The target was a DUF4263 domain-containing protein from Pseudomonadota, possibly a single domain of it.

Target sequence: MSDALEKFQMRLHSEWLPAFCFAPRNNYSVEGFRTSSLRALDAFDAEWFLQAIDRRLVTHEDGTFRAPLSSAVESIFWQLEKSIVPRPVTLWREPVITIGAVARLHVQFGWPIAFLGMQSKRKWAFDLVGYGVDTSRELLLCEVKKSDREIEKLKALMLRYCAEEPLEVEPPKGELQNAYRKVQDIRISWPLRVWLLGPGGRGELYGIERESSTCRFKMIPEPIENLAYRNFVDSGR

Starting minibinder sequence: SSSSRNEENYTDAEKRMKELLSQLFRAKQSGASAERIQSLKRQLEELMENKGDDIDDDQLLFMREAIEM

The predicted pose of the binder on its target:
């Protein structure tokens, strides 16, 4: 087991899980914790999550985490029905990846921590946002998925919807509506780039290229190195 | 946010899975018959085989663990 995974597991059992379970609103038992998702956690994601904590880039309260500009906290625990005793609880890896991405943007890509936040403001359509100096500007929008397959499905839907005018009637609930709402959010905030992030640091970065006088836009593949903060400030913003 | 994190955004398969898992845990706690428990486990296995692609991976891992208990 890697050093990062060992440290993550130790801190989860000694700090985060007890804080979540014993929070006044919860009053759960740690005995309800199930380990299968924890055993499946990628070492890369564990390391970046630990960096977020150890560098004090996010704050922790009761199993939830917040970056400086977060619109909502992120819980790293998923739980089944409260009426079951002890309540079944497991690790939710998607928020772990998201919190780790905050640290990665800061440490690897030079983003000031003061410009990073989890959950985009409009309906929380995106998991992570990089803001401009004017914090009303969302320059980077990031969505986290737990597999390459989920990324490819989301990409395909977003590529379709971004090439069309807005629909009069939203698609049905589920994957279609989820992807459509992300495209609509892009049409409002006009970020410079969208990042689709998976486990283990895998992901795809896209530049956003607006078409003149329409709501249509293109998602242009870019090398991951373009996440560097300097590539967001050079746009004169 | 991910559709799998908000109950409003659960797929039909995820809703079915959550219901079956709740029934399985309640059945185990109440001392339900072996036949009842095995029936619920079988339904969960069928759901994984037929609709597993529509279920969040952490929830799938949890479901597999619950069946093996």
């Amino acid at each position: 087991m890697s050093d990062a995974l060992e440290k993550f597991q130790m801190r989860l059992h000694s700090e985060w899980l007890p804080a979540f379970c014993f929070a006044p609103r919860n009053n759960y038992s740690v005995e309800g914790f199930r380990t299968s998702s924890l055993r499946a956690l990628d070492a890369f994601d564990a390391e970046w999550f630990l960096q977020a904590i150890d560098r004090r880039l996010v704050t922790h309260e009761d199993g939830t985490f917040r970056a400086p500009l977060s619109s909502a906290v992120e819980s790293i625990f998923w739980q089944l029905e409260k009426s079951i005793v002890p309540r079944p609880v497991t690790l939710w890896r998607e928020p772990v990846i998201t919190i780790g991405a905050v640290a990665r943007l800061h440490v690897q890509f030079g983003w000031p921590i003061a410009f990073l936040g989890m959950q985009s403001k409009r309906k929380w359509a995106f998991d992570l946002v990089g803001y401009g100096v004017d914090t009303s500007r969302e320059l980077l929008l990031c969505e986290v998925k737990k597999s390459d397959r989920e990324i490819e499905k989301l990409k395909a839907l977003m590529l379709r919807y971004c090439a069309e005018e807005p629909l009069e009637v939203e698609p049905p609930k589920g994957e279609l509506q989820n992807a459509y709402r992300k495209v609509q959010d892009i049409r409002i905030s006009w970020p410079l780039r969208v990042w689709l992030l998976g486990p283990g640091g895998r992901g795809e970065l896209y530049g956003i290229e607006r078409e003149s006088s329409t709501c249509r836009f293109k998602m242009i593949p870019e090398p991951i190195e373009n996440l560097a903060y300097r590539n967001f400030v050079d746009s004169g913003r | 946010s991910s559709s799998s994190r908000n109950e409003e955004n659960y797929t039909d398969a995820e809703k079915r899975m959550k219901e079956l898992l709740s029934q399985l845990f309640r059945a185990k706690q109440s001392g339900a018959s072996a036949e009842r428990i095995q029936s619920l486990k079988r339904q969960l296995e069928e759901l994984m085989e037929n609709k597993g692609d529509d279920i969040d991976d952490d929830q799938l891992l949890f479901m597999r663990e619950a069946i093996e208990m």

Every structure and binding outcome described here was computed, and none was measured.

## Round 1: D53L

For the binder in complex with the target, D53L was predicted to be an affinity-neutral change. Binder D53, in helix 2, had formed a backbone-mediated hydrogen bond with target R149, whereas the leucine made no lasting contact. That bond therefore seemed to contribute little, and the hydrophobic side chain found nothing to rest against. The starting design remained the parent, the best design so far and the basis for the next substitution.

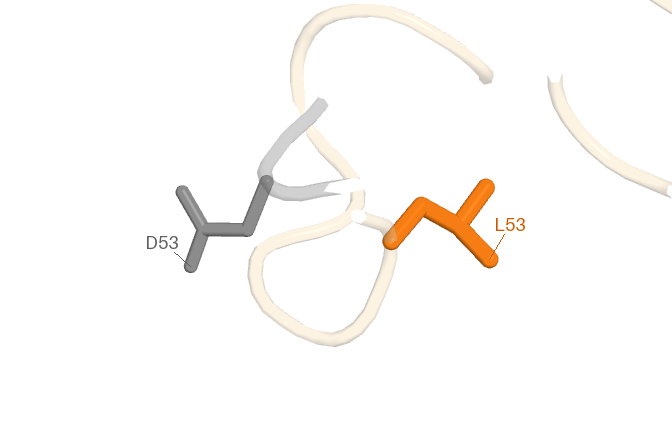
D53L, with the old binder laid onto the new pose, the old side chain in gray and the new in orange; target residues, blue in the close-ups, are too distant to be drawn here. Only one of the repeated predictions is pictured each time, with dashes for its possible hydrogen bonds; a bond that most other predictions lack is treated as absent in the text.

## Round 2: F62Y

F62Y likely disfavored complex formation, and by a wide margin. Binder F62, in helix 3, had nestled against target R34, W78 and P88. With tyrosine, no reliable bound arrangement was predicted, so there were no new contacts to inspect. Tyrosine adds only a hydroxyl, but in a snug, largely nonpolar site that group needs both room and a hydrogen-bond partner, and it may have lacked either. The substitution was discarded.

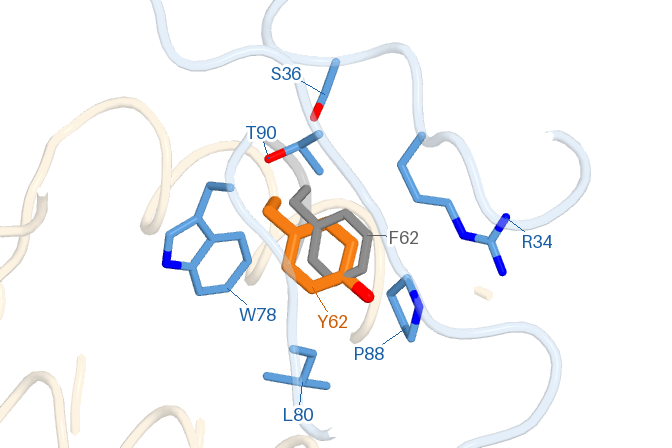
F62Y with target R34, S36, W78, L80, P88 and T90.

## Round 3: Q29Y

The Q29Y mutant was classified by prediction as strongly affinity-enhancing. Binder Q29, in helix 1, had hydrogen-bonded to the backbone of target V85. The tyrosine instead lay against the target's I84, V85 and P86 and hydrogen-bonded to its R34. Both parts of the side chain appeared useful, with the ring covering a nonpolar loop and the hydroxyl able to reach a polar partner.

Elsewhere, binder F25 lost contact with target I84, while the binder's N-terminal serines gained hydrogen bonds to target E94, Q119 and E143. The Q29Y variant became the parent.

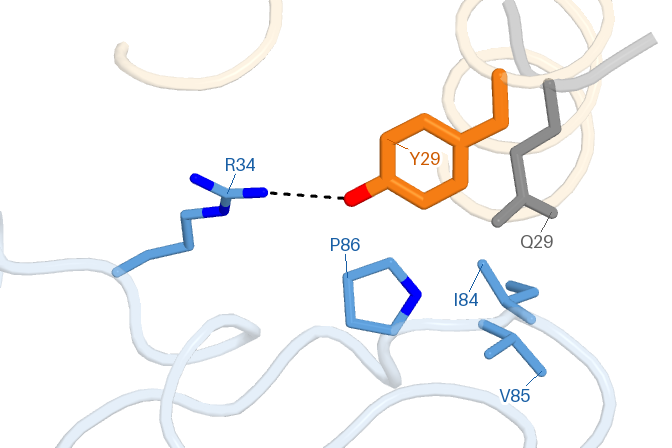
Q29Y with target R34, I84, V85 and P86.

## Round 4: S22E

For S22E, the model indicated essentially unaltered binding to the target. Binder S22, in helix 1, had only grazed target L80, E81 and I84. The longer glutamate made fuller contact with these residues and hydrogen-bonded to the E81 backbone, but it also brought a negative charge close to that acidic residue. Repulsion may have cancelled the benefit of the closer fit. The parent was kept.

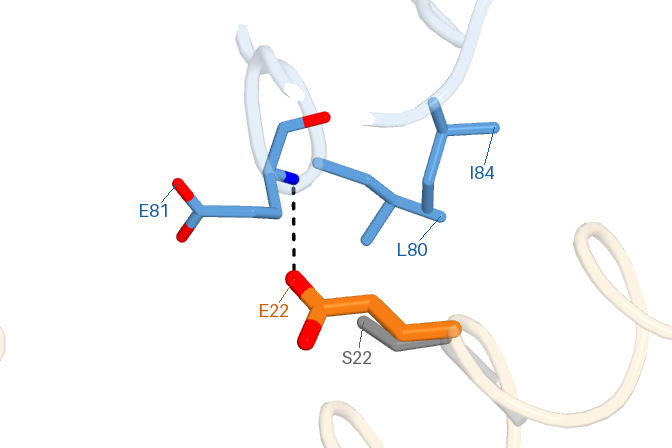
S22E with target L80, E81 and I84.

## Round 5: Q59Y

In the modelled complex, Q59Y was a severely affinity-reducing change. Binder Q59, in helix 3, had rested against target W78, and the tyrosine variant could not be placed on the target with confidence. An aromatic ring can pair well with tryptophan, but it needs space and a suitable angle. A plausible reading was that this site accommodated a slim, flexible chain more easily than a broad, rigid one. Q59Y was dropped.

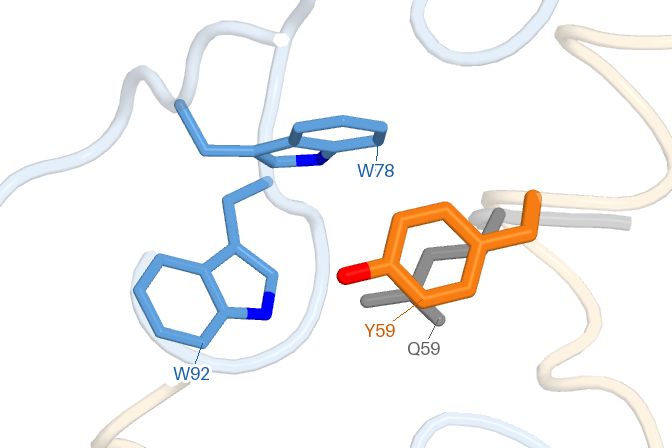
Q59Y with target W78 and W92.

## Round 6: Y29S

Y29S was expected to disfavor complex formation. Serine made no persistent target contact, giving up the tyrosine's hydrogen bond to target R34 and its coverage of target I84, V85 and P86. Binder F25 returned to target I84, but this and other new contacts evidently did not compensate. Since both residues carry a hydroxyl, the comparison suggested that the ring's reach and surface mattered. The parent retained Y29.

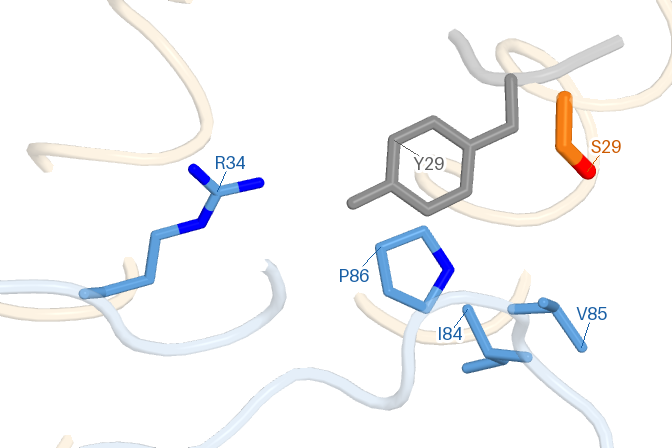
Y29S with target R34, I84, V85 and P86.

## Round 7: D57N and D58W

The double mutant D57N/D58W fell into the affinity-reducing class, with a large predicted loss. Both aspartates lay in binder helix 3. D57 had formed a salt bridge with target R149 and a hydrogen bond with target S147, although it sat near the acidic target E150. D58 had fitted among target S37, W92, R93 and K146, with hydrogen bonds to S37 and the R93 backbone and a salt bridge to R93.

The variant yielded no trustworthy complex. Removing negative charge from this basic patch could have been responsible, as could crowding by the tryptophan, and the substitutions were not tested separately. Neither was kept.

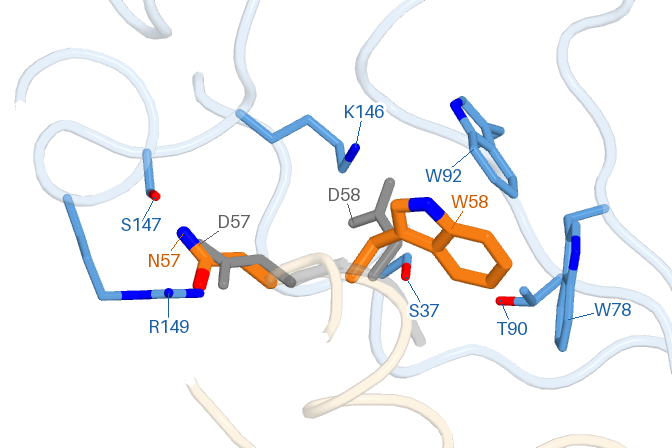
D58W and D57N, laid onto the earlier design's pose, with target S37, W78, T90, W92, K146, S147 and R149.

## Round 8: D53L

Modelling D53L again, now with Y29 present, gave about the same binding as the parent. Here binder D53 had a salt bridge to target R149 and backbone-mediated hydrogen bonds with target R149 and K153. Leucine again had no stable partner. Even the salt bridge appeared dispensable, perhaps because exposed charges interact nearly as well with water as with each other. The parent was unchanged.

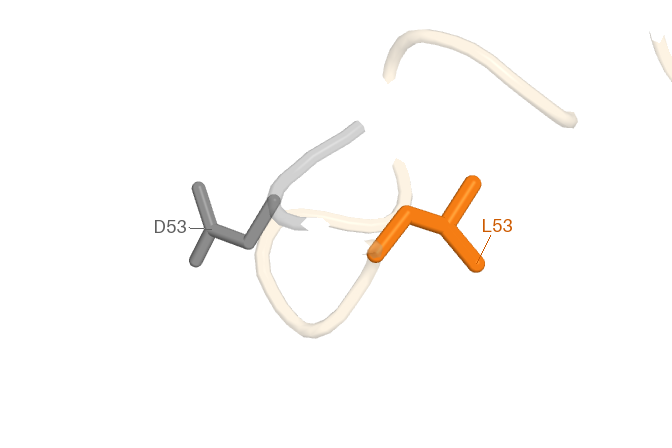
D53L, with the old binder laid onto the new pose and no target residue near enough to draw.

## Round 9: G52L

For the bound binder, G52L was computed to be affinity-neutral. Binder G52, in helix 2, had only brushed target R149, and leucine made no sustained contact. Neighboring binder D53 gained a salt bridge to target K153 without apparent benefit. Hydrophobic bulk generally helps when it becomes buried, and this part of helix 2 seemed too peripheral for that. G52L was not carried forward.

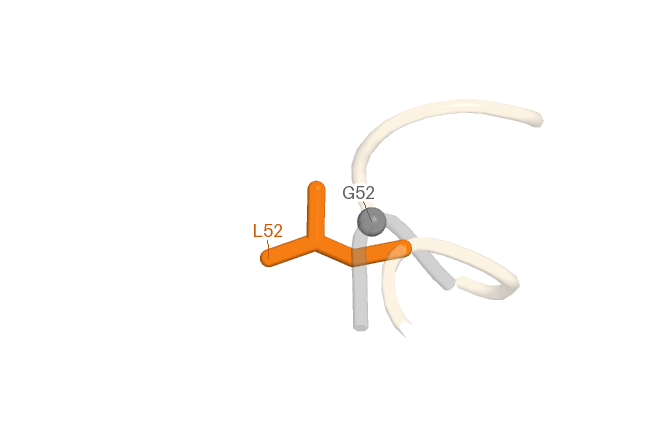
G52L, with no target residue within drawing range.

## Round 10: S22N and Q59M

Together, S22N and Q59M were predicted to favor complex formation. Where binder S22 had made only glancing contact, asparagine settled against target E81 and I84 and hydrogen-bonded to the E81 backbone. It thus offered much of what glutamate had in round 4, without the like charge. At binder position 59, methionine kept the glutamine's contact with target W78, using a similarly flexible but less polar chain.

Binder K18 also gained contact with target W78, and binder F25 with target I84, while binder R26 lost a hydrogen bond to target S83. Both substitutions made chemical sense, but neither could be credited alone. The double mutant became the parent.

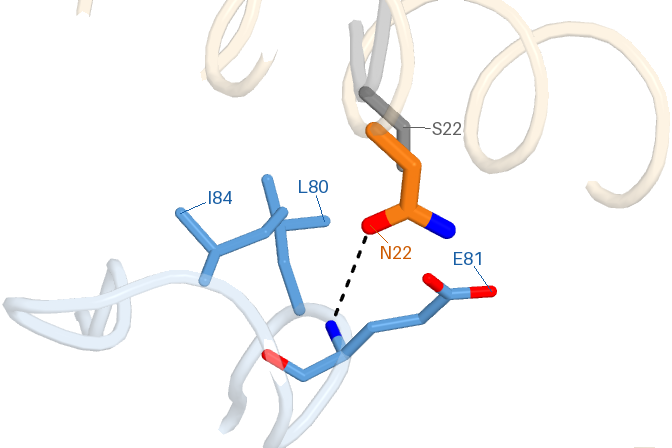
S22N with target L80, E81 and I84.

## Round 11: K18Y

The computed classification for K18Y was affinity-enhancing. Binder K18, in helix 1, had lain against target W78 and L80. Tyrosine preserved those contacts, extended them to target E81, and hydrogen-bonded to the backbone of target Q79 and E81. As at position 29, the gain plausibly came from a ring covering nonpolar surface while its hydroxyl found partners. The binder's N-terminal loop also gained hydrogen bonds, including one from R5 to the backbone of target F77. This variant became the parent.

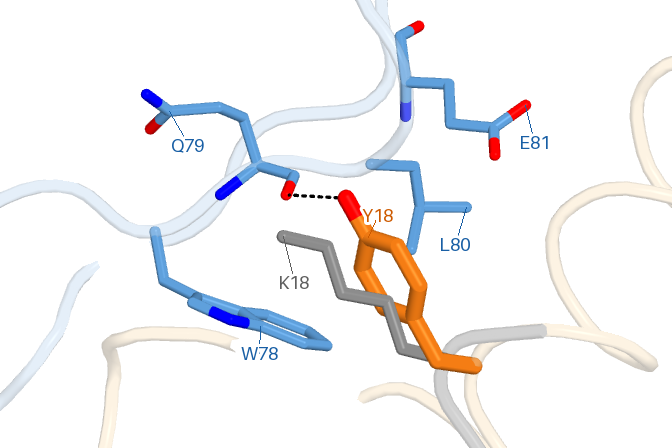
K18Y with target W78, Q79, L80 and E81.

## Round 12: E8D

The prediction for E8D was little or no change in binding. Binder E8, in the N-terminal loop, had made a backbone-mediated hydrogen bond with target K173. Aspartate kept the charge on a shorter chain but held no regular contact, which suggested that the bond was of minor importance. The parent kept E8.

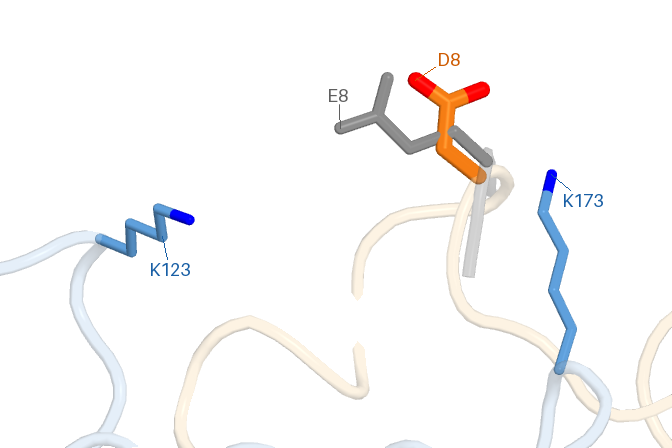
E8D with target K123 and K173.

## Round 13: D57E and D58E

In complex with the target, the D57E/D58E variant was modelled as affinity-neutral. In this parent, binder D57 had simply sat near the like-charged target E150. Glutamate stayed near that charge but reached target K146, S147 and R149, forming a salt bridge with R149. Binder E58 preserved the aspartate's hydrogen bonds and its salt bridge to target R93, though not the one to target K146.

Some packing was lost elsewhere, including that of binder L61 on target S36, so gains and losses may have balanced. Alongside round 7, this suggested that the patch accepted acidic side chains of either length. The aspartates were retained.

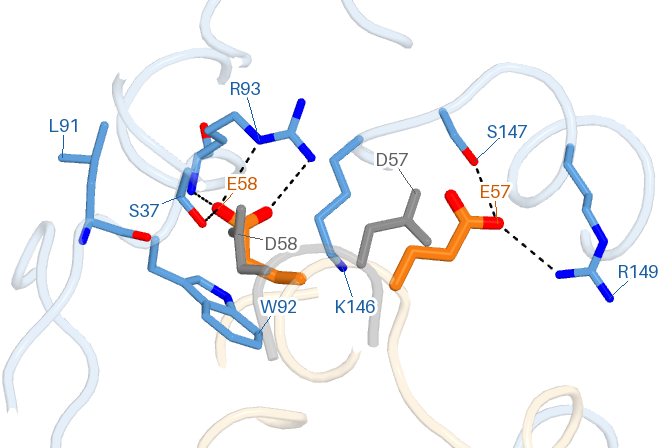
D58E and D57E with target S37, L91, W92, R93, K146, S147 and R149.

## Round 14: M59Y

M59Y likely disfavored complex formation to a large degree. Binder M59 had touched both target W78 and W92, whereas tyrosine touched only W78, and the hydrogen bonds of the binder's N-terminal serines were rearranged. These shifts alone hardly explained so large a drop. However, tyrosine had now fared badly here in two backgrounds, consistent with a site that needed a slender, adaptable chain. The parent kept M59.

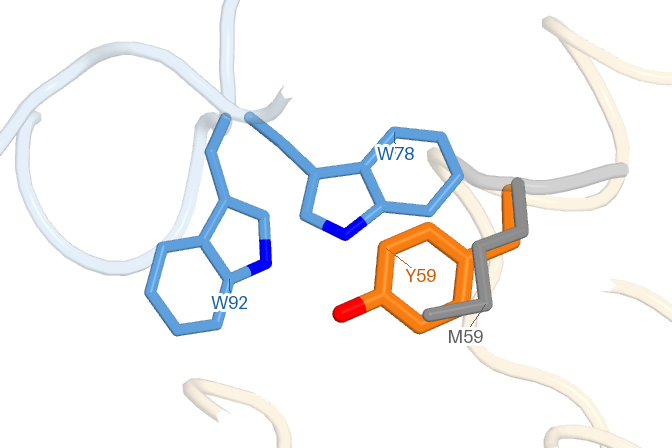
M59Y with target W78 and W92.

## Round 15: E65D

The E65D mutant was predicted to belong in the affinity-neutral class. Binder E65, in helix 3, had leaned on target R34 and S36 and hydrogen-bonded to S36 and the backbone of target T35 and S36. Aspartate still touched S36 but exchanged the hydrogen bonds for salt bridges to target R34 and R39. The two arrangements appeared to be of similar value, and the parent was retained.

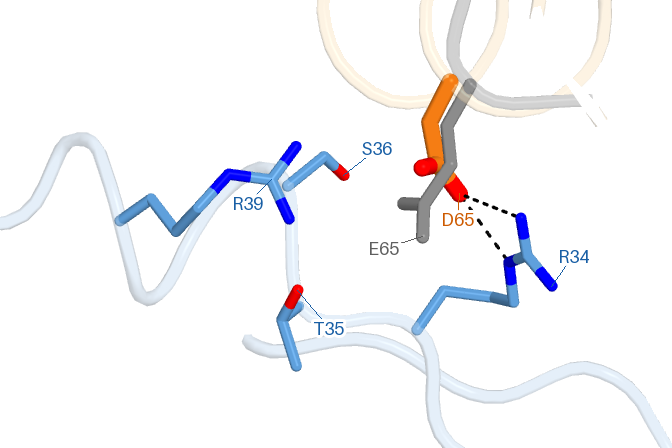
E65D with target R34, T35, S36 and R39.

## The final design and the target's preferences

The best design was the parent established in round 11, carrying K18Y, S22N, Q29Y and Q59M. Its interface was confidently modelled, and its predicted binding was far better than that of the starting design.

Final sequence: SSSSRNEENYTDAEKRMYELLNQLFRAKYSGASAERIQSLKRQLEELMENKGDDIDDDMLLFMREAIEM

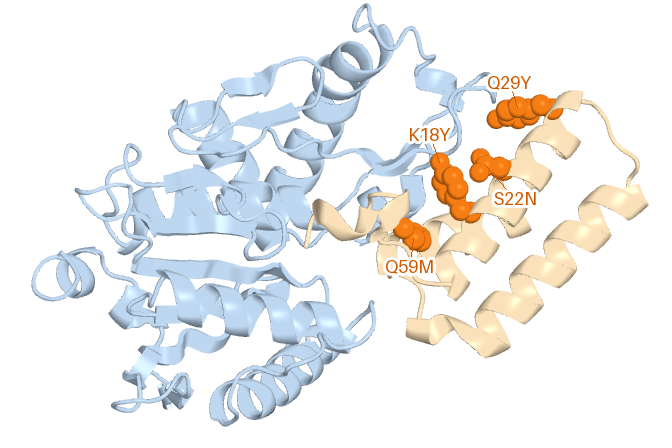
The whole final complex, with the target in pale blue, the binder in pale orange and the side chains that differ from the start as orange spheres.

The predictions favored covering the target's surface from W78 to P88 with binder helix 1. Tyrosine suited binder positions 18 and 29, where a ring could lie on nonpolar residues and a hydrogen-bond partner was within reach. Binder L21 and F25 filled in between, against target L80, I84 and P88. The neutral amide N22 was favored in combination with M59.

In binder helix 3, the predictions favored phenylalanine at 62 and a flexible chain such as methionine at 59, beside target W78 and W92. They were compatible with either acid at 57 and 58, facing the target's basic patch of R93, K146 and R149, and at 65, near target R34. Binder S1, S2 and R5 supplied polar contacts to the acidic target E74, E94, D127 and E143, but their importance was never tested.

The predictions argued against tyrosine at binder position 59 or 62, shrinking Y29 to serine, and replacing the acidic pair at 57 and 58 with asparagine and tryptophan. They showed no benefit from leucine at 52 or 53, aspartate at 8, or a negative charge at 22 beside target E81.